Engineer: The target is a bacterial DsrE family protein, with this sequence: MTKIAVVVFADGETHGDQGRVANALELAKEAKNASSEVKIIFDGAGTKWVPILNGEDSKLSVEYRQVADTVHGACAFCAAAFGVKDEIKATGVRLLGEFEGHPSLHTLIVEGYTVVKF

The starting minibinder is: NIRREIIRILRIILRILDRLWKRIRREERESELSEEEREEVEEILIKIVRIEFLINMLIDALQ

Predicted structure:
Amino acid sequence: MTKIAVVVFADGETHGDQGRVANALELAKEAKNASSEVKIIFDGAGTKWVPILNGEDSKLSVEYRQVADTVHGACAFCAAAFGVKDEIKATGVRLLGEFEGHPSLHTLIVEGYTVVKF
Amino acid sequence: NIRREIIRILRIILRILDRLWKRIRREERESELSEEEREEVEEILIKIVRIEFLINMLIDALQ
Repeated sequence: MTKIAVVVFADGETHGDQGRVANALELAKEAKNASSEVKIIFDGAGTKWVPILNGEDSKLSVEYRQVADTVHGACAFCAAAFGVKDEIKATGVRLLGEFEGHPSLHTLIVEGYTVVKF
Repeated sequence: NIRREIIRILRIILRILDRLWKRIRREERESELSEEEREEVEEILIKIVRIEFLINMLIDALQ
């Protein structure tokens, strides 16, 4: 069984950043369609995307909703640093603080996930 | 200057695509679609967004 962790670090200030988020969603969709285990994690500046994608503020929300059930969570430390912690809570996406306030990507690697960053 | 003209035309195309996306999204929301029909419409919406990204990246490269 293929296991993929899709980690979104990209900000949204440039078209290139938004394209990286779109490519992350595309990989998650491809993996889901292939019946792989996929977990999306929002980290760094990528935590800002959680309220955006769960709402109607971005056209990327259409593809996001197709893969939203694969979302594992968002970095708790980074969500606070970027001022989006309460907004993320309102979406129901988990805040992850497994290692020093950050998601434990090491645990995913130990569990056999291939980690792909965007 | 031909670079500036290309960018101007590409921005017109972006505006047309934006209007198309919004019209399709509105019709999807106002229609009684089967799950299969909704998924087909969503794939069209996703493809329009991908075209918009490519055009924006081309504009960025020309600036």

Analyst: All structures and binding outcomes here are predictions from a modeled interface, not measurements.

Engineer: How does the binder fare with E42R/R50N/N56E?

Analyst: This mutant ranks worse than the start, which stays. Binder Glu42 originally hydrogen-bonds to target Gln66, Arg50 forms salt bridges with target Glu26 and Glu63, and Asn56 hydrogen-bonds to target His15. A short, neutral asparagine cannot keep those salt bridges, but the mutant has no reliable pose, and any of the three replacements could be responsible.

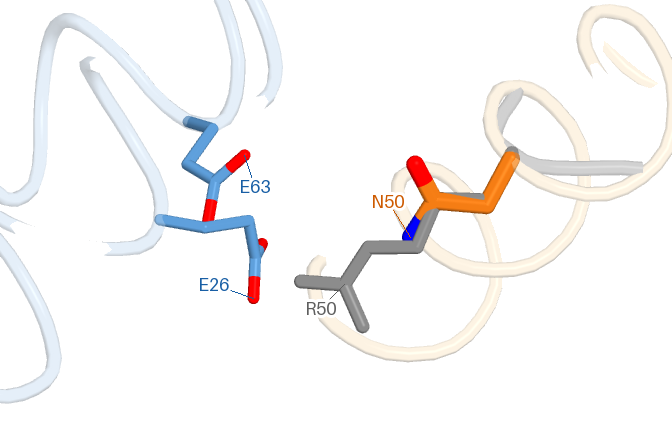
R50N near target Glu26 and Glu63, with the old side chain gray, the new one orange and target residues blue. In every panel, a dashed line is a polar contact in that particular model; only those that persist from model to model count as bonds in the text.

Engineer: What about V49H, in the second helix?

Analyst: It is a better predicted binder and becomes the best design so far. Binder Val49 rests against target Lys59, while histidine reaches target Leu60 as well. The larger ring probably covers this patch more fully. Elsewhere, binder Glu42 gains a salt bridge to target Arg65, and binder Arg50 loses the one to target Glu63.

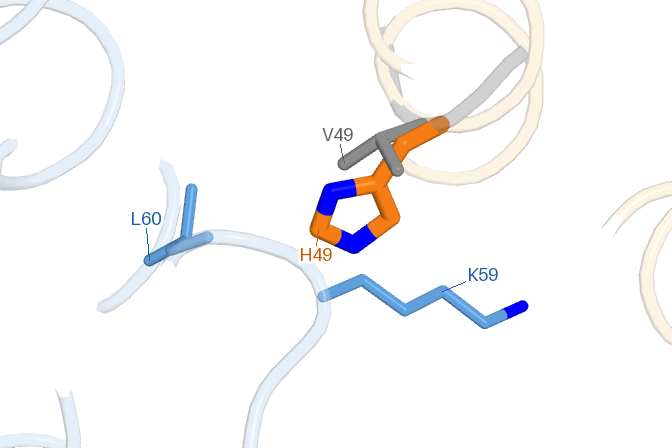
V49H beside target Lys59 and Leu60.

Engineer: And I46E, a turn away?

Analyst: It is predicted to be very damaging and is dropped. Binder Ile46 lies against target Val62 and Glu63, and the mutant cannot be placed with confidence. Glutamate likely both removes hydrophobic contact with the valine and brings a negative charge up to an acidic neighbor.

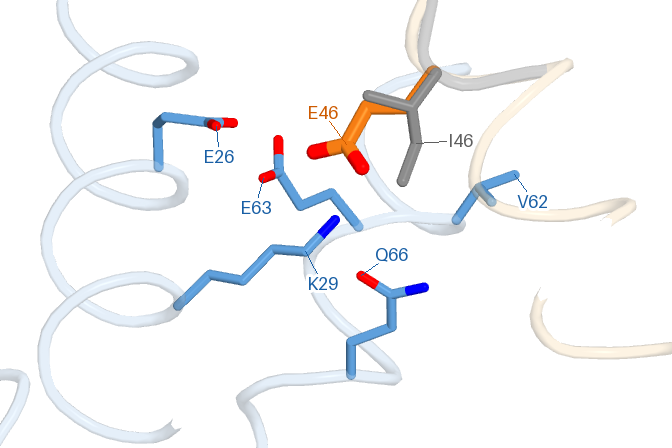
I46E laid onto the earlier design's pose, with target Glu26, Lys29, Val62, Glu63 and Gln66.

Engineer: What does E52G/D60N do?

Analyst: It scores far below the V49H design. Binder Glu52 pairs with target Lys59, and Asp60 hydrogen-bonds to target His15; the mutant's contacts are uncertain. Glycine cannot form a salt bridge and tends to destabilize helices, a plausible cause, though its effect cannot be separated from that of D60N.

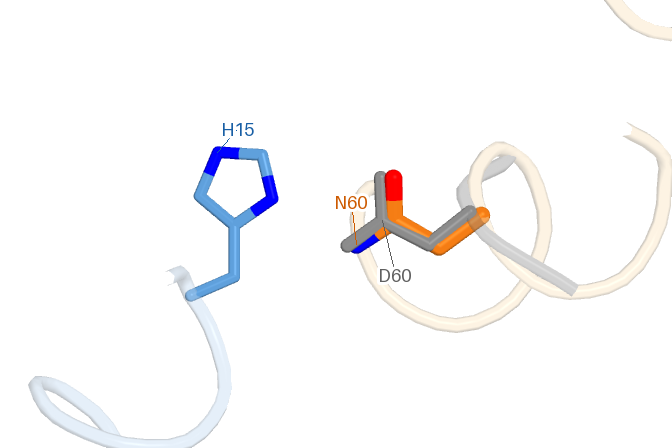
D60N overlaid on the earlier pose, near target His15.

Engineer: How about W21E/R29E/R50K?

Analyst: That is a much poorer predicted binder, with no dependable pose. In the best design so far, binder Trp21 covers target Lys59 and Val62, Arg29 pairs with target Glu56, and Arg50 hydrogen-bonds to target Asn23. Losing the broad aromatic ring could hurt, as could turning the attraction to Glu56 into repulsion.

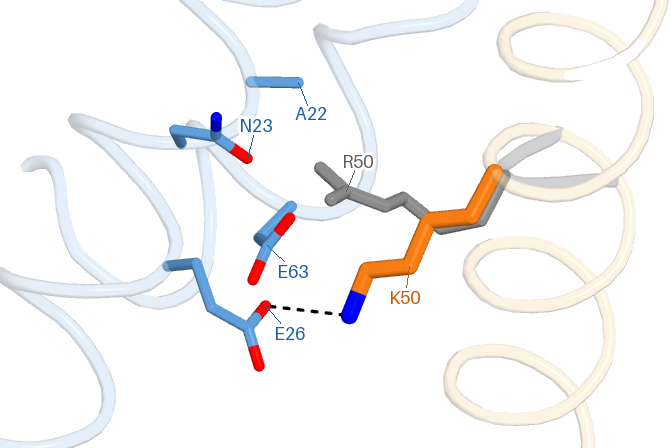
R50K with target Ala22, Asn23, Glu26 and Glu63.

Engineer: What happens with R29K/E43N?

Analyst: The pair is predicted to be advantageous, and both replacements carry forward. The binder's new Lys29 keeps the salt bridge to target Glu56. Binder Asn43 still hydrogen-bonds to target Gln66, and meets the target's own Lys29 through a hydrogen bond instead of a salt bridge. These similar contacts do not explain the gain.

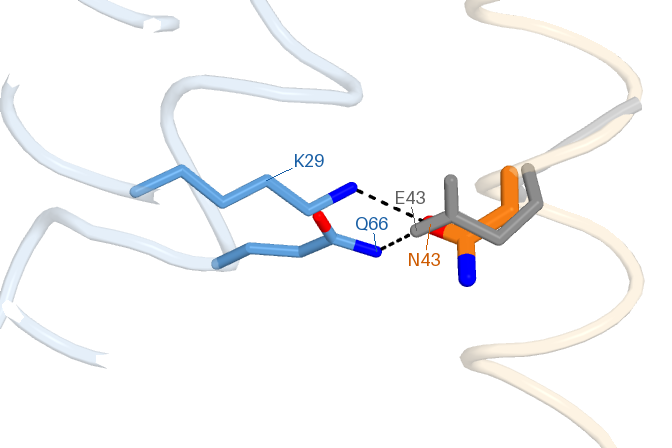
E43N facing target Lys29 and Gln66.

Engineer: Where does E35R/R38L/E42S rank?

Analyst: Far worse, so it is set aside. Binder Glu35 and Glu42 both form salt bridges with target Arg65, which binder Arg38 also touches. In the mutant, positions 35 and 38 have no lasting contact, and Ser42 only grazes target Val62, Arg65 and Gln66. Losing Glu42's reach and both acidic partners may outweigh the salt bridges gained elsewhere, such as binder Glu28 to target Arg65.

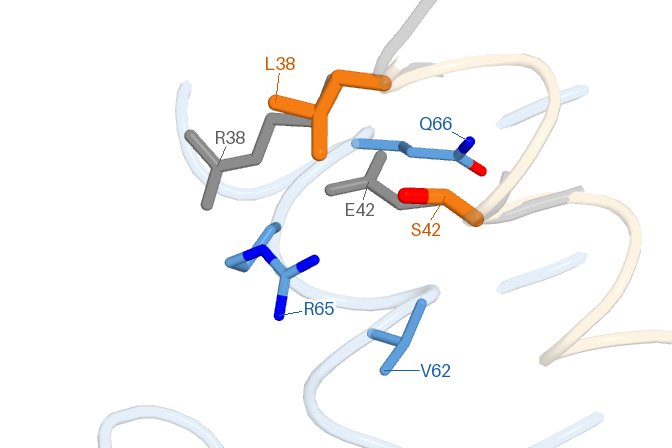
E42S and R38L near target Val62, Arg65 and Gln66.

Engineer: And R25K/E35R/E36R?

Analyst: It is inferior by the score and is not kept. Binder Arg25 pairs with target Glu56, whereas Lys25 sits near the positive target Arg65. E35R removes a salt bridge to that same arginine, and binder position 36 has no stable contact either way. Extra positive charge around target Arg65 may be the trouble, but no replacement is isolated here.

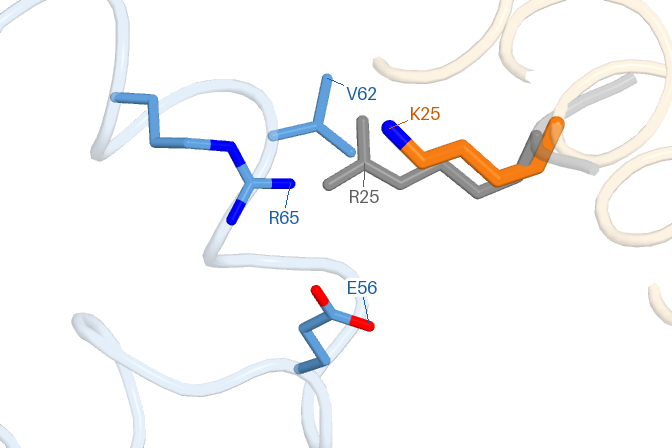
R25K with target Glu56, Val62 and Arg65.

Engineer: What comes of D18P/E42Q/L45M?

Analyst: It scores far below the best design so far, and its placement is unreliable. Binder Asp18 and Glu42 supply the charges that pair with target Lys59 and Arg65, and both charges disappear. Binder Leu45, which sits on target Val62, changes shape too. Proline also lacks the backbone hydrogen that a helix relies on, so it may distort the first helix.

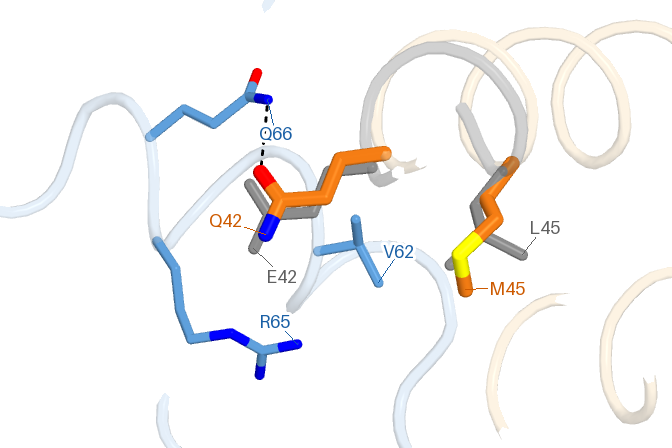
E42Q and L45M beside target Val62, Arg65 and Gln66.

Engineer: How does E42F/L45F/D60N compare?

Analyst: It ranks far worse, with no trustworthy pose. Binder Glu42 and Leu45 both touch target Val62, where two phenyl rings may be too bulky. Phenylalanine also cannot reproduce Glu42's polar bonds to target Arg65 and Gln66. D60N, facing target His15, again comes with other replacements, so its share is unknown.

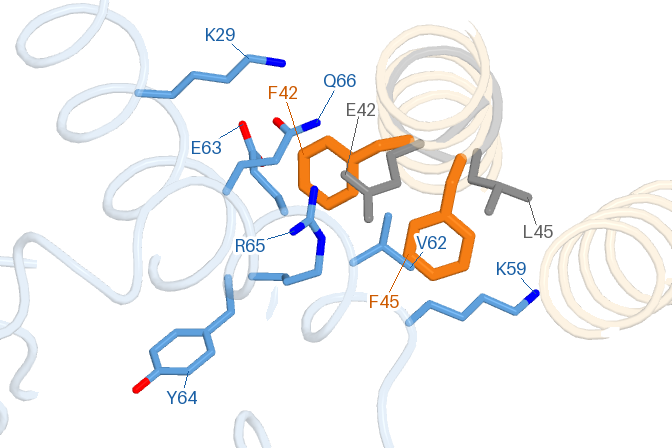
E42F and L45F laid onto the earlier pose, with target residues including Val62, Arg65 and Gln66.

Engineer: What about E39R/F53H/I59V?

Analyst: This mutant is superior by the score and becomes the best design so far. Binder Arg39 leans on target Gln66, which glutamate only brushes, although it nears the positive target Lys32 and Arg65. Binder Phe53 contacts target Gln18, Gly19, Ala22 and Leu60, while His53 keeps only Gly19. Binder position 59 has no steady partner either way. Meanwhile, binder Met57 and Asp60 gain packing against target Gly16 and His15, respectively, which may offset the reduced contact at 53.

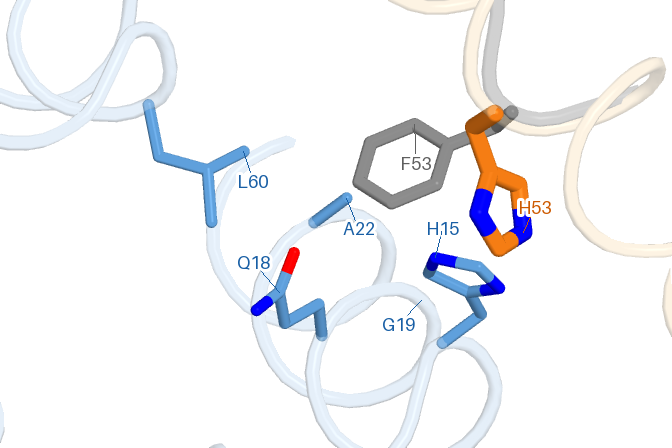
F53H among target His15, Gln18, Gly19, Ala22 and Leu60.

Engineer: And W21A/K29N/R50Q?

Analyst: The combination is predicted to be severely damaging, and its contacts are uncertain. Alanine removes the binder ring that covers target Lys59 and Val62. The two neutral amides cannot keep the salt bridges from binder Lys29 to target Glu56 and from binder Arg50 to target Glu26. Any of these losses could contribute.

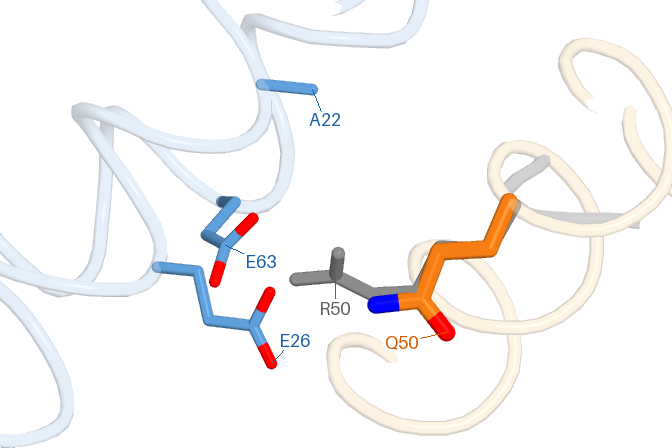
R50Q overlaid on the earlier pose, with target Ala22, Glu26 and Glu63.

Engineer: What is the result for R25Y/K29R/L45F?

Analyst: It is a far poorer predicted binder, lacking a convincing pose. Binder Arg25 and Lys29 both pair with target Glu56, and Leu45 meets target Val62. Arginine at 29 makes that same salt bridge in earlier designs, so suspicion falls more on the aromatics: tyrosine removes a charge, and phenylalanine may crowd the valine.

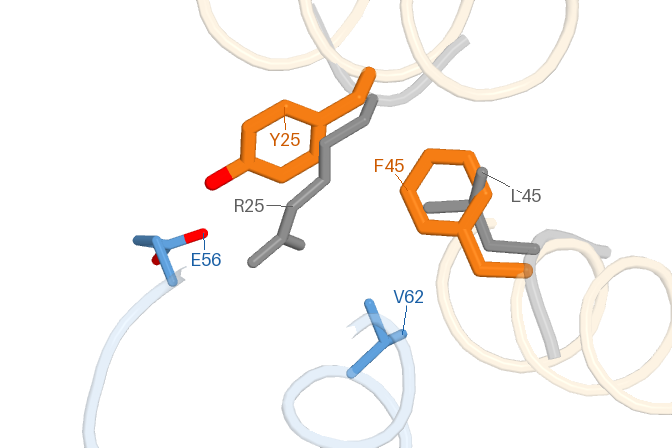
R25Y and L45F laid onto the earlier pose, near target Glu56 and Val62.

Engineer: How does N43E/H53I/M57L do?

Analyst: It scores above the best design so far and takes its place. Binder Glu43 regains its salt bridge to target Lys29 and keeps the hydrogen bond to target Gln66. Binder Ile53 only skims target His15, Gln18, Gly19 and Ala22, while Leu57 retains target His15 but loses Gly16. Binder Arg50 gains a hydrogen bond to the target Ala22 backbone, and binder Glu35 and Arg38 let go of target Arg65. Since the opposite replacement at 43 also appears in an improved mutant, the restored salt bridge cannot simply take the credit.

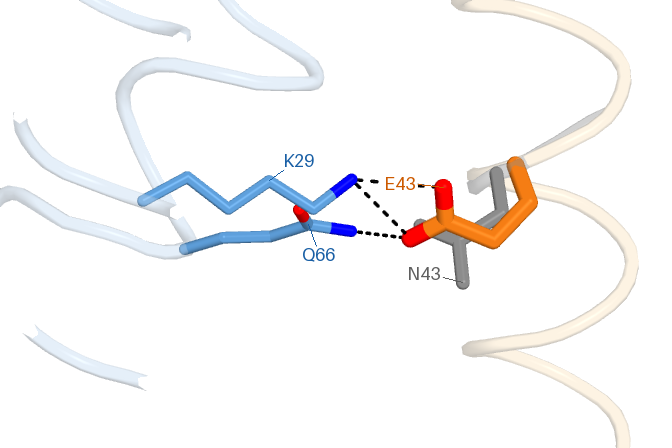
N43E facing target Lys29 and Gln66.

Engineer: What about R38K/L45T/L58I?

Analyst: It ranks far worse and is dropped. Binder positions 38 and 58 make no persistent target contact before or after, which points toward L45T without proving it. The shorter, more polar threonine hardly reaches target Val62. Binder Arg25 and Lys29 also lose their salt bridges to target Glu56, suggesting that the disturbance spreads to the first helix.

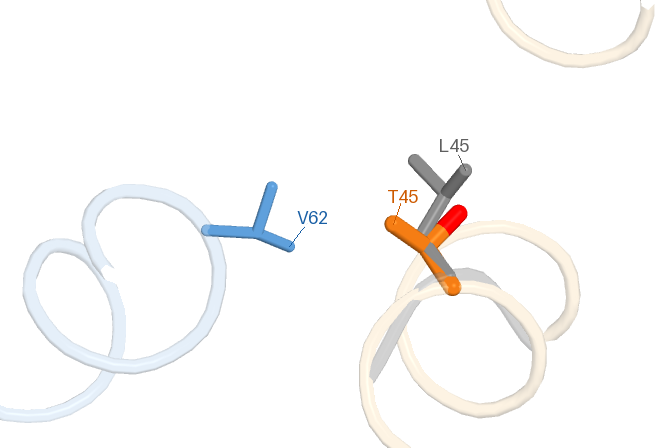
L45T beside target Val62.

Engineer: And R25K alone?

Analyst: It is predicted to be tolerated, ranking about the same, so binder Arg25 stays. Lysine loses the salt bridge to target Glu56 and remains near target Arg65. That bridge seems dispensable here, perhaps because binder Lys29 also pairs with Glu56. This hints that the other replacements drive the decline in R25K/E35R/E36R, although the background differs.

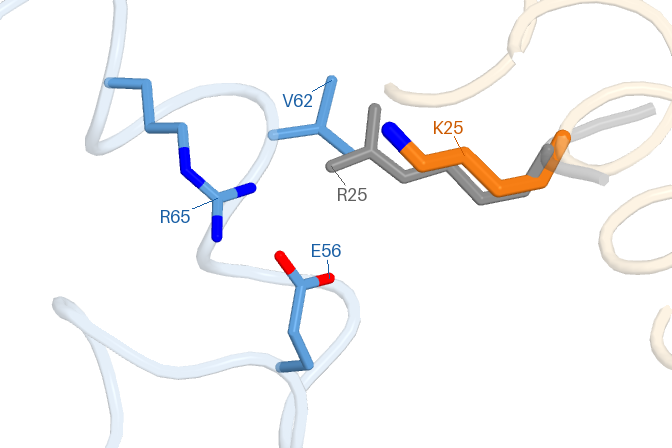
R25K near target Glu56, Val62 and Arg65.

Engineer: Which design is best overall?

Analyst: The one reached with N43E/H53I/M57L, which ranks far better than the start and has a confidently predicted interface. Its net replacements are R29K/E39R/V49H/F53I/M57L/I59V, giving: NIRREIIRILRIILRILDRLWKRIRREEKESELSEEERREVEEILIKIHRIEILINLLVDALQ

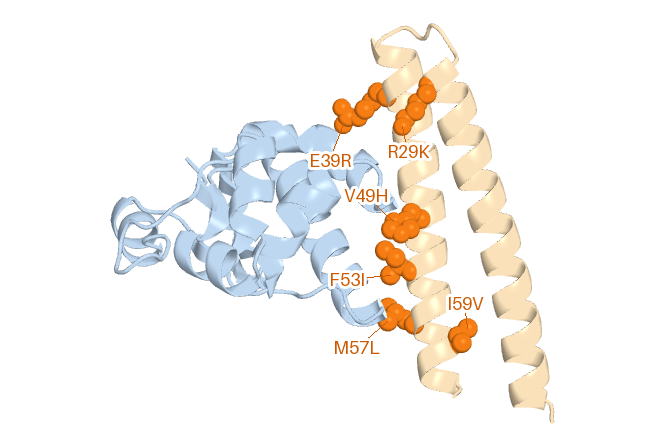
The final complex, with the target pale blue, the binder pale orange and side chains that differ from the start as orange spheres.

Engineer: So what does this target want from a binder?

Analyst: The predictions favor a hydrophobic center of binder Trp21, Leu45 and Ile46 around target Val62, with binder His49 spanning target Lys59 and Leu60. That histidine is the only gain traced to a single replacement.

Around the center, they favor complementary polar groups: binder Asp18 and Glu52 for target Lys59, a positive residue at binder 29 for target Glu56, and binder Glu42 plus glutamate or asparagine at 43 for target Gln66. Every retained design also has Arg50, whose partners vary, and Asn56 and Asp60, which face target His15. Binder position 53 appears more permissive, and position 25 accepts lysine.

The predictions argue most directly against glutamate at binder 46. Mutants that replace Trp21, Glu42, Leu45 or Arg50, or put proline or glycine into the binder's helices, also rank worse, though that evidence comes only from combined replacements.